A methionine lies amid the helical binding site on this target, the response regulator receiver protein of Arcanobacterium haemolyticum, with acidic, basic and hydrophobic residues around it. The binder is an antibody Fv. All structures and binding outcomes here are computed predictions, not measurements.

Target: MDTTKKILVYSDNSDVRESVKRAVGRKVGHTSTPIEWVEGATPDGTILKIREAEEACEPFDLLILDAETPKLGGIGLGKMVRDEINEEIPYIVLIARPQDEWLARVARPEAILNYPTDLPQLTTSVESLIG

Starting design: VH: QVQLQQSGADLVRPGASVKLSCTASGFKIIFYKIHWVKQRPEQGLEWIGRIFLKRGDIKYAPKFQDKATLTADTSSNTAYLQLSSLTSEDTAVYYCGRIRYDDSWGQGTTLTVSS VL: DIVMTQSQKLMSTSVGDRVSITCKASQIVIFFVAWYQQKPGQSPKPLIYLDYNRYTGVPDRFTGSGSGTDFTLTINNVQSDDLADYFCLQEAQLPETFGAGTKLELK

In silico complex, binder last:
Amino acid sequence: MDTTKKILVYSDNSDVRESVKRAVGRKVGHTSTPIEWVEGATPDGTILKIREAEEACEPFDLLILDAETPKLGGIGLGKMVRDEINEEIPYIVLIARPQDEWLARVARPEAILNYPTDLPQLTTSVESLIG
Amino acid sequence: QVQLQQSGADLVRPGASVKLSCTASGFKIIFYKIHWVKQRPEQGLEWIGRIFLKRGDIKYAPKFQDKATLTADTSSNTAYLQLSSLTSEDTAVYYCGRIRYDDSWGQGTTLTVSS
Amino acid sequence: DIVMTQSQKLMSTSVGDRVSITCKASQIVIFFVAWYQQKPGQSPKPLIYLDYNRYTGVPDRFTGSGSGTDFTLTINNVQSDDLADYFCLQEAQLPETFGAGTKLELK
Repeated sequence: MDTTKKILVYSDNSDVRESVKRAVGRKVGHTSTPIEWVEGATPDGTILKIREAEEACEPFDLLILDAETPKLGGIGLGKMVRDEINEEIPYIVLIARPQDEWLARVARPEAILNYPTDLPQLTTSVESLIG
Repeated sequence: QVQLQQSGADLVRPGASVKLSCTASGFKIIFYKIHWVKQRPEQGLEWIGRIFLKRGDIKYAPKFQDKATLTADTSSNTAYLQLSSLTSEDTAVYYCGRIRYDDSWGQGTTLTVSS
Repeated sequence: DIVMTQSQKLMSTSVGDRVSITCKASQIVIFFVAWYQQKPGQSPKPLIYLDYNRYTGVPDRFTGSGSGTDFTLTINNVQSDDLADYFCLQEAQLPETFGAGTKLELK
């Protein structure tokens, strides 16, 4: 049975969400495993989607979180999800400035990538984490 | 609407035990960490511990390790704080709550331990 | 245990003023500090989480800031409704610990 992987991309900026989806595509790296993309644009809406997935016993396989999202950036969202919802969901944090890497490390994401500079490496990170 | 309804005020004698309740509506407690906090007028707020039923995960602050027992019942959607060997130091208001982003607190239960 | 120190127990202010309430942690807790407001006879109400994020419904005049071990809750344009006790909380490590509180009152 084909096991679809569910990935949430979190950013208020639709260009960021589209660029991430385009960079990763519809399959996990070089595998035949399909990806179901879910978009989160706001903190409240994104948290609700993650909680609903937990209650349905179908958690997300990966979160890709934009640190530059207003009100609650991807670093804070990742920390909140790990602490209060599900400590097992891996996540990638996208940072705009290299100097923010140390702040992102506090949340202990599985990967920290510079946006847009490291977009070409995003597929490799996704395959490594859920492939 | 998310609510946490706590049991009413209680007056108990030293040496007894008491079990305080916290009933949730608007969410299922099995999916959330439920925290307990003690407040005395001159001592401020003290974190007692929290229970996370989905993972079977219960944590206590060290000073409450031998005083408090956290349990919960999914069928009644109710969390419990049991306090044993009561002394005057246990006289306080006790809050249950979800903390952090999903923050919601019960109204508090006043416990009075008096000889 | 991480000690959260609110050095001022009582602050006097006037409506319209800007007030800064401070909290100092005994070790680094950045990204893990929350602020609460409490009025007599009420449960604590959340204001700020993860150092600077306002909860839904909290007015823009409340702002959180800080770095490393030093954290500040700033209230701009104080209103009479803002007169309350204010507590910081660290969530960086267990046990979670609160500051002793700062009472804000009118001059």

Numbering runs sequentially along each chain. Binder residues are marked heavy or light; unmarked ones, like that methionine, M80, are the target's. Each mutant is made from and compared with the working design, the best so far.

## Mutant 1

Problem: What follows from heavy Y101R in CDR-H3 and light N53I in CDR-L2?

Solution: The modelled interface deteriorates sharply, and no reliable pose emerges. The original tyrosine hydrogen-bonds to D44 and lies against I47 and M80, while the asparagine touches K71. Arginine may suit that partly hydrophobic surface poorly, but either mutation could be responsible.

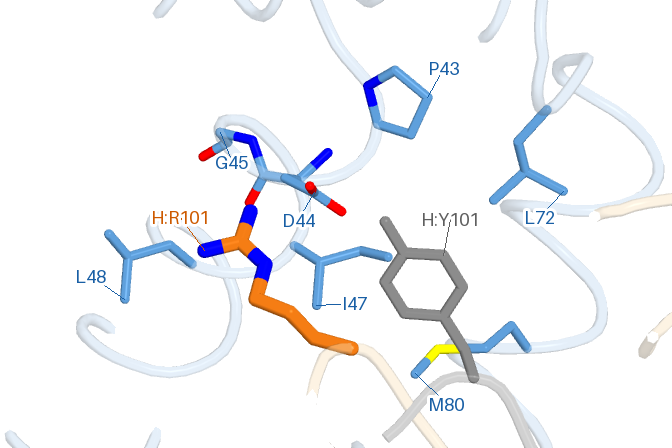
Heavy Y101R is laid onto the earlier pose, old side chain gray and new orange, with target residues including D44, I47 and M80 in blue. Only one of the repeated predictions is pictured each time, with dashes for its possible hydrogen bonds; the text goes by what most predictions agree on, which may be fewer bonds.

## Mutant 2

Problem: How does heavy R100W in CDR-H3 fare with light F31I in CDR-L1?

Solution: The modelled interface holds about level, so the starting design stays. Tryptophan trades salt bridges to D83 and E84 for packing against K79 and M80, and removes a positive charge near K79. Light I31 loses the ring's contacts with I75 and L103, while light I30 gains V106. Gains and losses plausibly cancel.

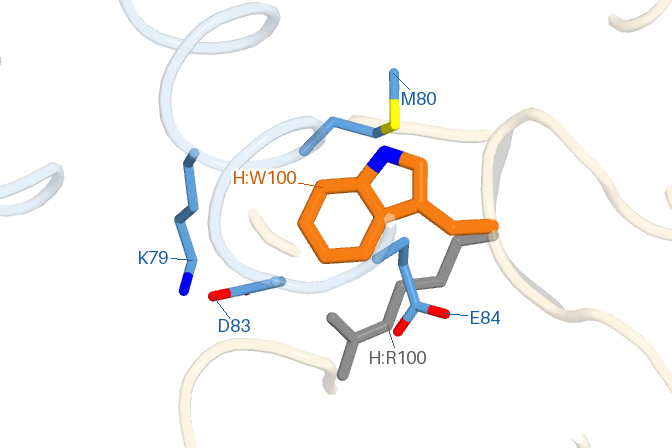
Heavy R100W is shown with target K79, M80, D83 and E84.

## Mutant 3

Problem: Heavy Y32F removes a hydroxyl from CDR-H1, and light F31Y adds one to CDR-L1. What happens?

Solution: The modelled interface deteriorates greatly. Originally, heavy Y32 rests against R51, and light F31 against I75 and L103. A hydroxyl may be unwelcome on that hydrophobic patch, but without a dependable pose the cause stays open.

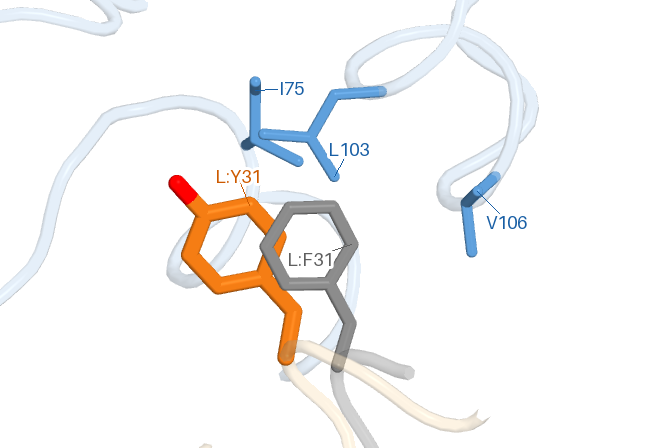
Light F31Y appears beside target I75, L103 and V106.

## Mutant 4

Problem: What about heavy R55Y in CDR-H2 with heavy D102E in CDR-H3?

Solution: The modelled interface improves greatly, and both mutations enter the working design. Glutamate keeps the R51 salt bridge and, probably through its extra methylene, reaches M80. Tyrosine gives up a salt bridge to E88 and only grazes E54, I85 and N86. Elsewhere, heavy F52 gains I85 and light Y49 bonds to the K71 backbone, though heavy Y101 loses its bond to the D44 backbone.

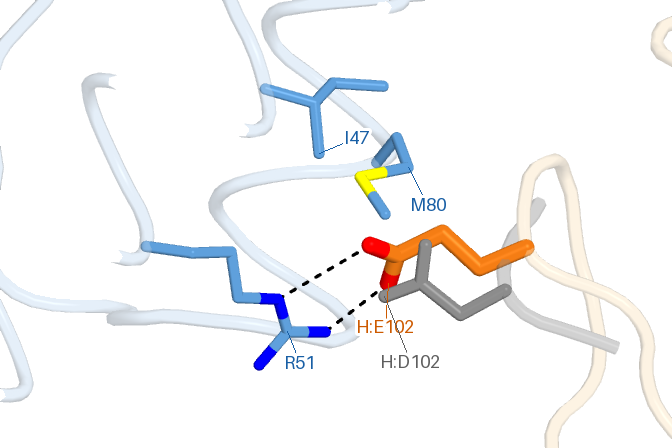
Heavy D102E is shown with target I47, R51 and M80.

## Mutant 5

Problem: What comes of light F31M together with light A92L in CDR-L3?

Solution: The modelled interface improves substantially, and both are carried forward. Methionine retains I75 and L103 but leaves G76. Where alanine made no lasting contact, leucine meets V106 and its backbone hydrogen-bonds to K79. Light I30 also gains L103. Fuller coverage of the hydrophobic patch may explain the pair's effect.

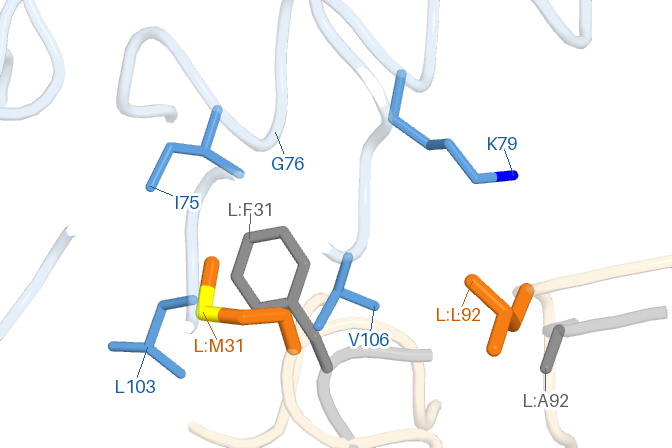
Light F31M and light A92L appear with target I75, K79, L103 and V106.

## Mutant 6

Problem: Where do heavy F31L in CDR-H1 and heavy R100Y lead?

Solution: They bring a steep deterioration in the modelled interface. Leucine preserves the backbone hydrogen bond to R51 and the contact with E55. Tyrosine bonds to the G76 backbone and touches M80 and E84, which may not repay the lost salt bridges to D83 and E84, although tryptophan was tolerated in an earlier setting.

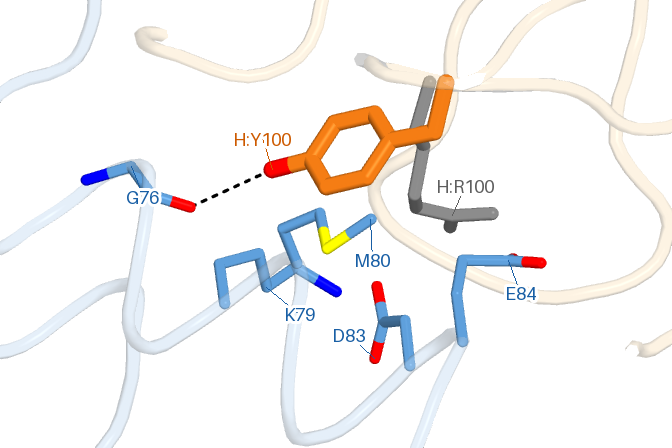
Heavy R100Y is drawn among target G76, M80, D83 and E84.

## Mutant 7

Problem: And if heavy F31L comes with heavy D57S in CDR-H2?

Solution: The modelled interface deteriorates. Leucine again keeps the old contacts. Serine removes a negative charge near E87, which gains salt bridges to heavy K33 and heavy R50. These changes look favorable, so the contacts do not explain the result.

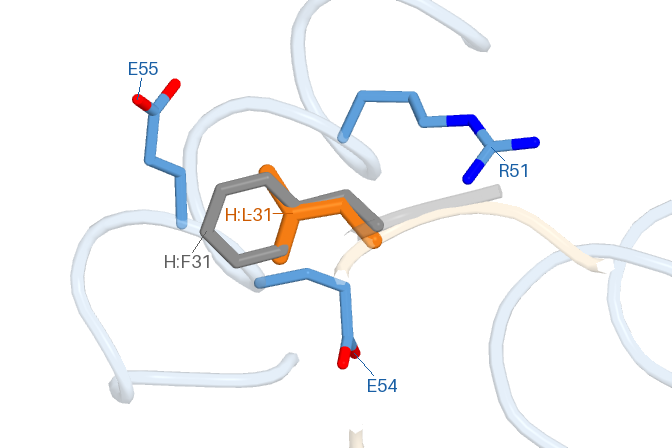
Heavy F31L is shown with target R51, E54 and E55.

## Mutant 8

Problem: What happens when heavy K33F in CDR-H1 and light N53L replace polar side chains?

Solution: The modelled interface deteriorates badly. Leucine settles against K71. Phenylalanine still touches D83 and E84 but loses lysine's bond to the D83 backbone, and E84 loses its bonds to heavy H35 and heavy R100. The ring probably disturbs this polar network.

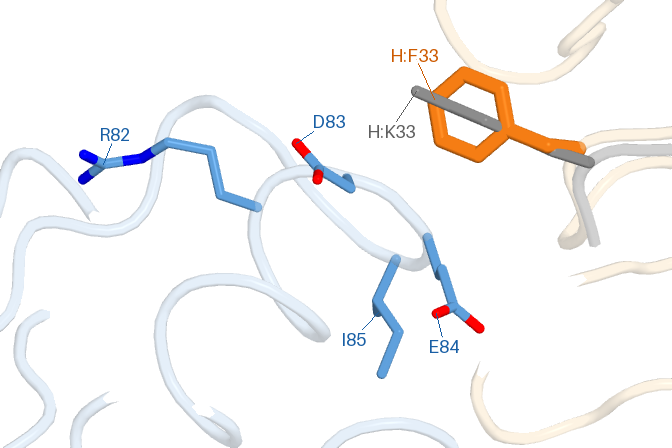
Heavy K33F appears beside target R82, D83, E84 and I85.

## Mutant 9

Problem: Heavy E102Q and light E91Q each neutralize a CDR3 glutamate. With what result?

Solution: A large deterioration of the modelled interface follows. Heavy Q102 loses the R51 salt bridge and M80 contact, and light Q91 no longer bonds to K79 through its backbone. Since the shapes hardly change, charge probably matters at one or both positions.

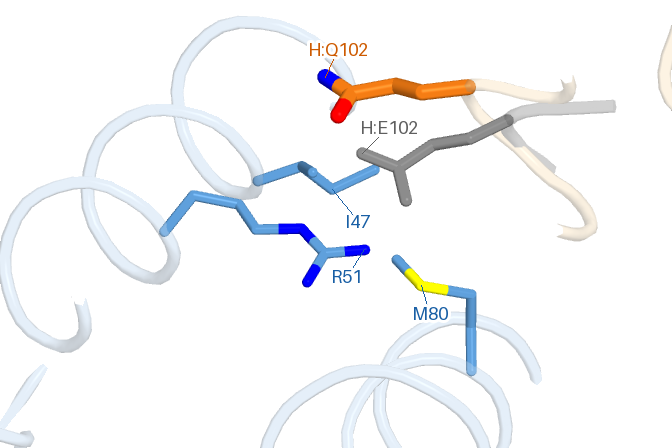
Heavy E102Q is drawn with target I47, R51 and M80.

## Mutant 10

Problem: How does the design respond to heavy Y32E and heavy Y101F?

Solution: Its modelled interface deteriorates severely, leaving no trustworthy pose. The pair removes the ring lying against R51 and the hydroxyl that can bond to D44. Either loss might be decisive.

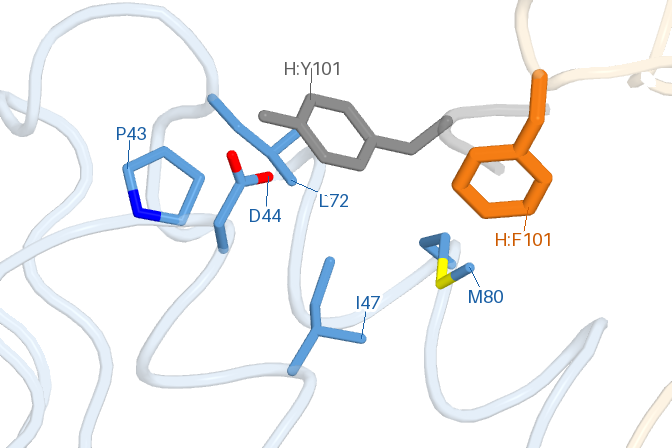
Heavy Y101F is laid onto the earlier pose near target P43, D44, I47 and M80.

## Mutant 11

Problem: What do heavy E102T and light L50F in CDR-L2 do together?

Solution: They make the modelled interface deteriorate markedly. Phenylalanine adds L72 and M80 to leucine's G76 contact, but threonine merely brushes R51, without a salt bridge. Heavy Y101 loses P43, I47 and its D44 hydrogen bond, perhaps because the new ring crowds it.

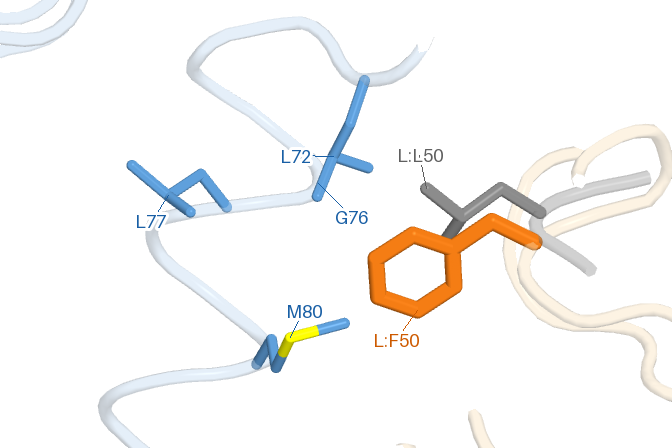
Light L50F is shown among target L72, G76, L77 and M80.

## Mutant 12

Problem: What of heavy R100S with the framework mutation light Y49K?

Solution: Here the modelled interface deteriorates steeply. Serine touches E84 but cannot replace arginine's salt bridges, and lysine loses tyrosine's packing and hydrogen bond at K71. The bond from heavy H35 to E84 also goes. Both replacements seem to return little for what they remove.

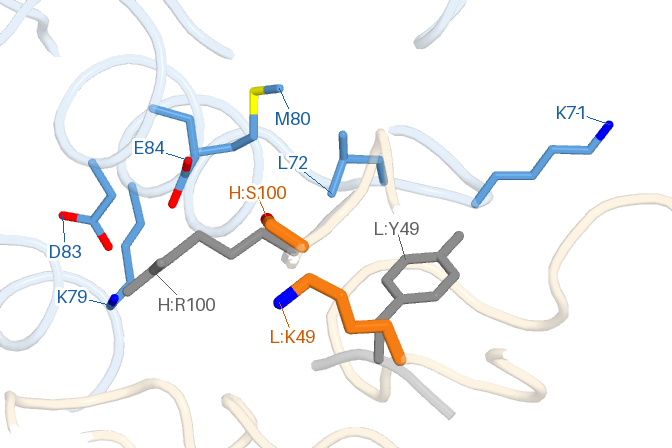
Heavy R100S and light Y49K appear with target K71, K79, D83 and E84.

## Mutant 13

Problem: How do the neighboring mutations heavy Y32R and heavy K33T fare?

Solution: With this pair, the modelled interface deteriorates greatly. Threonine keeps the D83 backbone bond and adds one to E84. Arginine lies against R51 as tyrosine did but brings like charges together, making repulsion a plausible cause. Heavy E102 also loses M80.

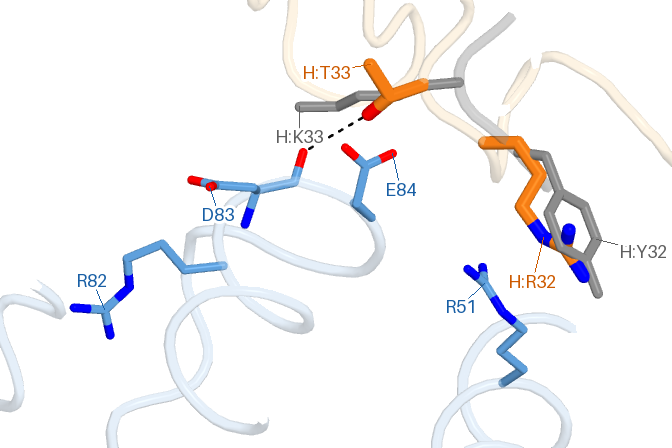
Heavy K33T and heavy Y32R are drawn with target R51, D83 and E84.

## Mutant 14

Problem: What results from heavy F31K plus light L92Y?

Solution: The modelled interface deteriorates sharply, and the binder cannot be placed with confidence. The former residues touch E55 and V106 respectively, with backbone bonds to R51 and K79. Lysine might repel R51, or tyrosine might be too bulky.

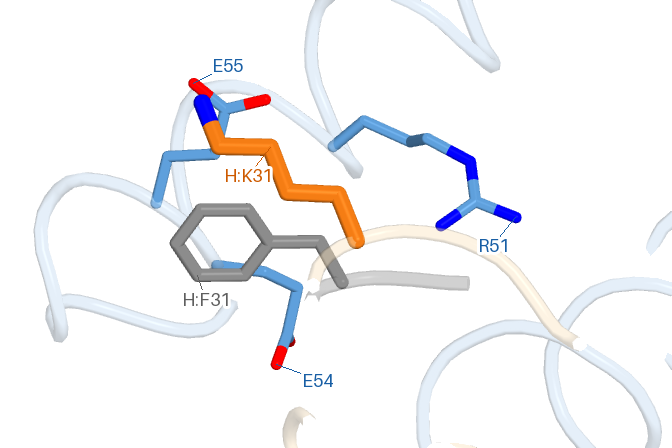
Heavy F31K is laid onto the earlier pose beside target R51, E54 and E55.

## Mutant 15

Problem: What is the effect of heavy Y55F with light F32L in CDR-L1?

Solution: The modelled interface shows a large deterioration. Lacking the hydroxyl, heavy F55 exchanges a hydrogen bond to E54 for contact with N86. Light L32 keeps K79 and V106 but loses A107, and light L92 loses its K79 bond. Several small losses may add up.

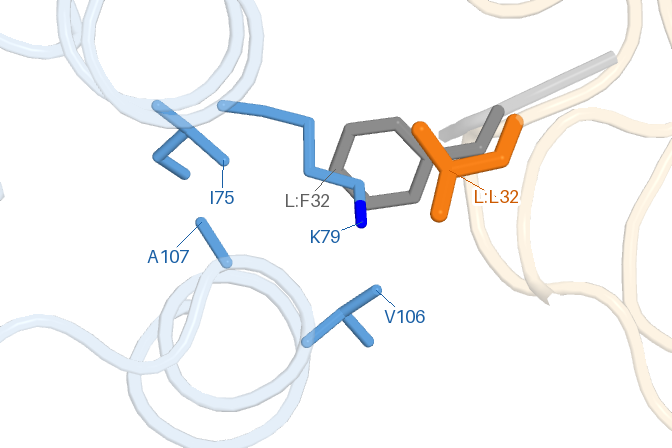
Light F32L is shown with target I75, K79, V106 and A107.

## What the target wants

The best design overall is mutant 5, carrying heavy R55Y, heavy D102E, light F31M and light A92L. Its interface is confidently predicted and much improved over the start.

Final design: VH: QVQLQQSGADLVRPGASVKLSCTASGFKIIFYKIHWVKQRPEQGLEWIGRIFLKYGDIKYAPKFQDKATLTADTSSNTAYLQLSSLTSEDTAVYYCGRIRYEDSWGQGTTLTVSS VL: DIVMTQSQKLMSTSVGDRVSITCKASQIVIMFVAWYQQKPGQSPKPLIYLDYNRYTGVPDRFTGSGSGTDFTLTINNVQSDDLADYFCLQELQLPETFGAGTKLELK

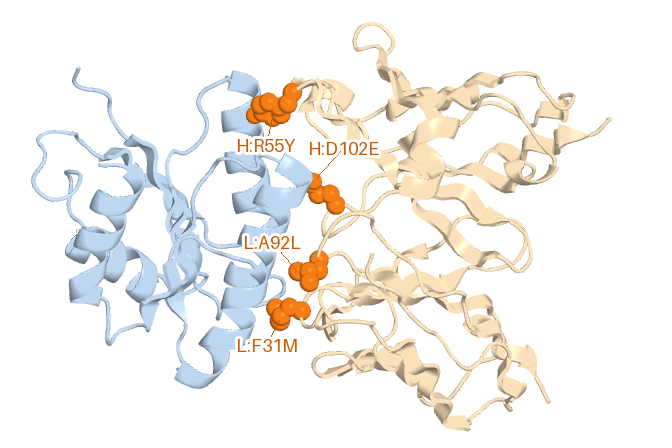
The final complex has the target in pale blue and the binder in pale orange, with side chains changed from the start as orange spheres.

Because mutations came in pairs, preferences at single positions are inferences. Around M80, the predictions favor tyrosine at heavy 101, covering hydrophobic surface while bonding to D44, and glutamate at heavy 102, reaching both R51 and M80. They favor aromatic rings at heavy 31 and 32, beside E55 and R51.

Toward acidic D83 and E84, they favor the positive charges and hydrogen-bond donors of heavy K33, heavy H35 and heavy R100, with tryptophan a possible alternative at heavy 100. Heavy K54 and heavy Y55 supply partners for E54.

Over the patch from I75 to W102, L103, V106 and A107, they favor hydrophobic side chains at light 30, 31, 32 and 92. Light Y49 meets K71, and light E91 sits by K79.

The predictions argue against positive charge beside R51, neutralizing heavy 102, disrupting the bonds around E84, and adding aromatic bulk at light 50 or 92.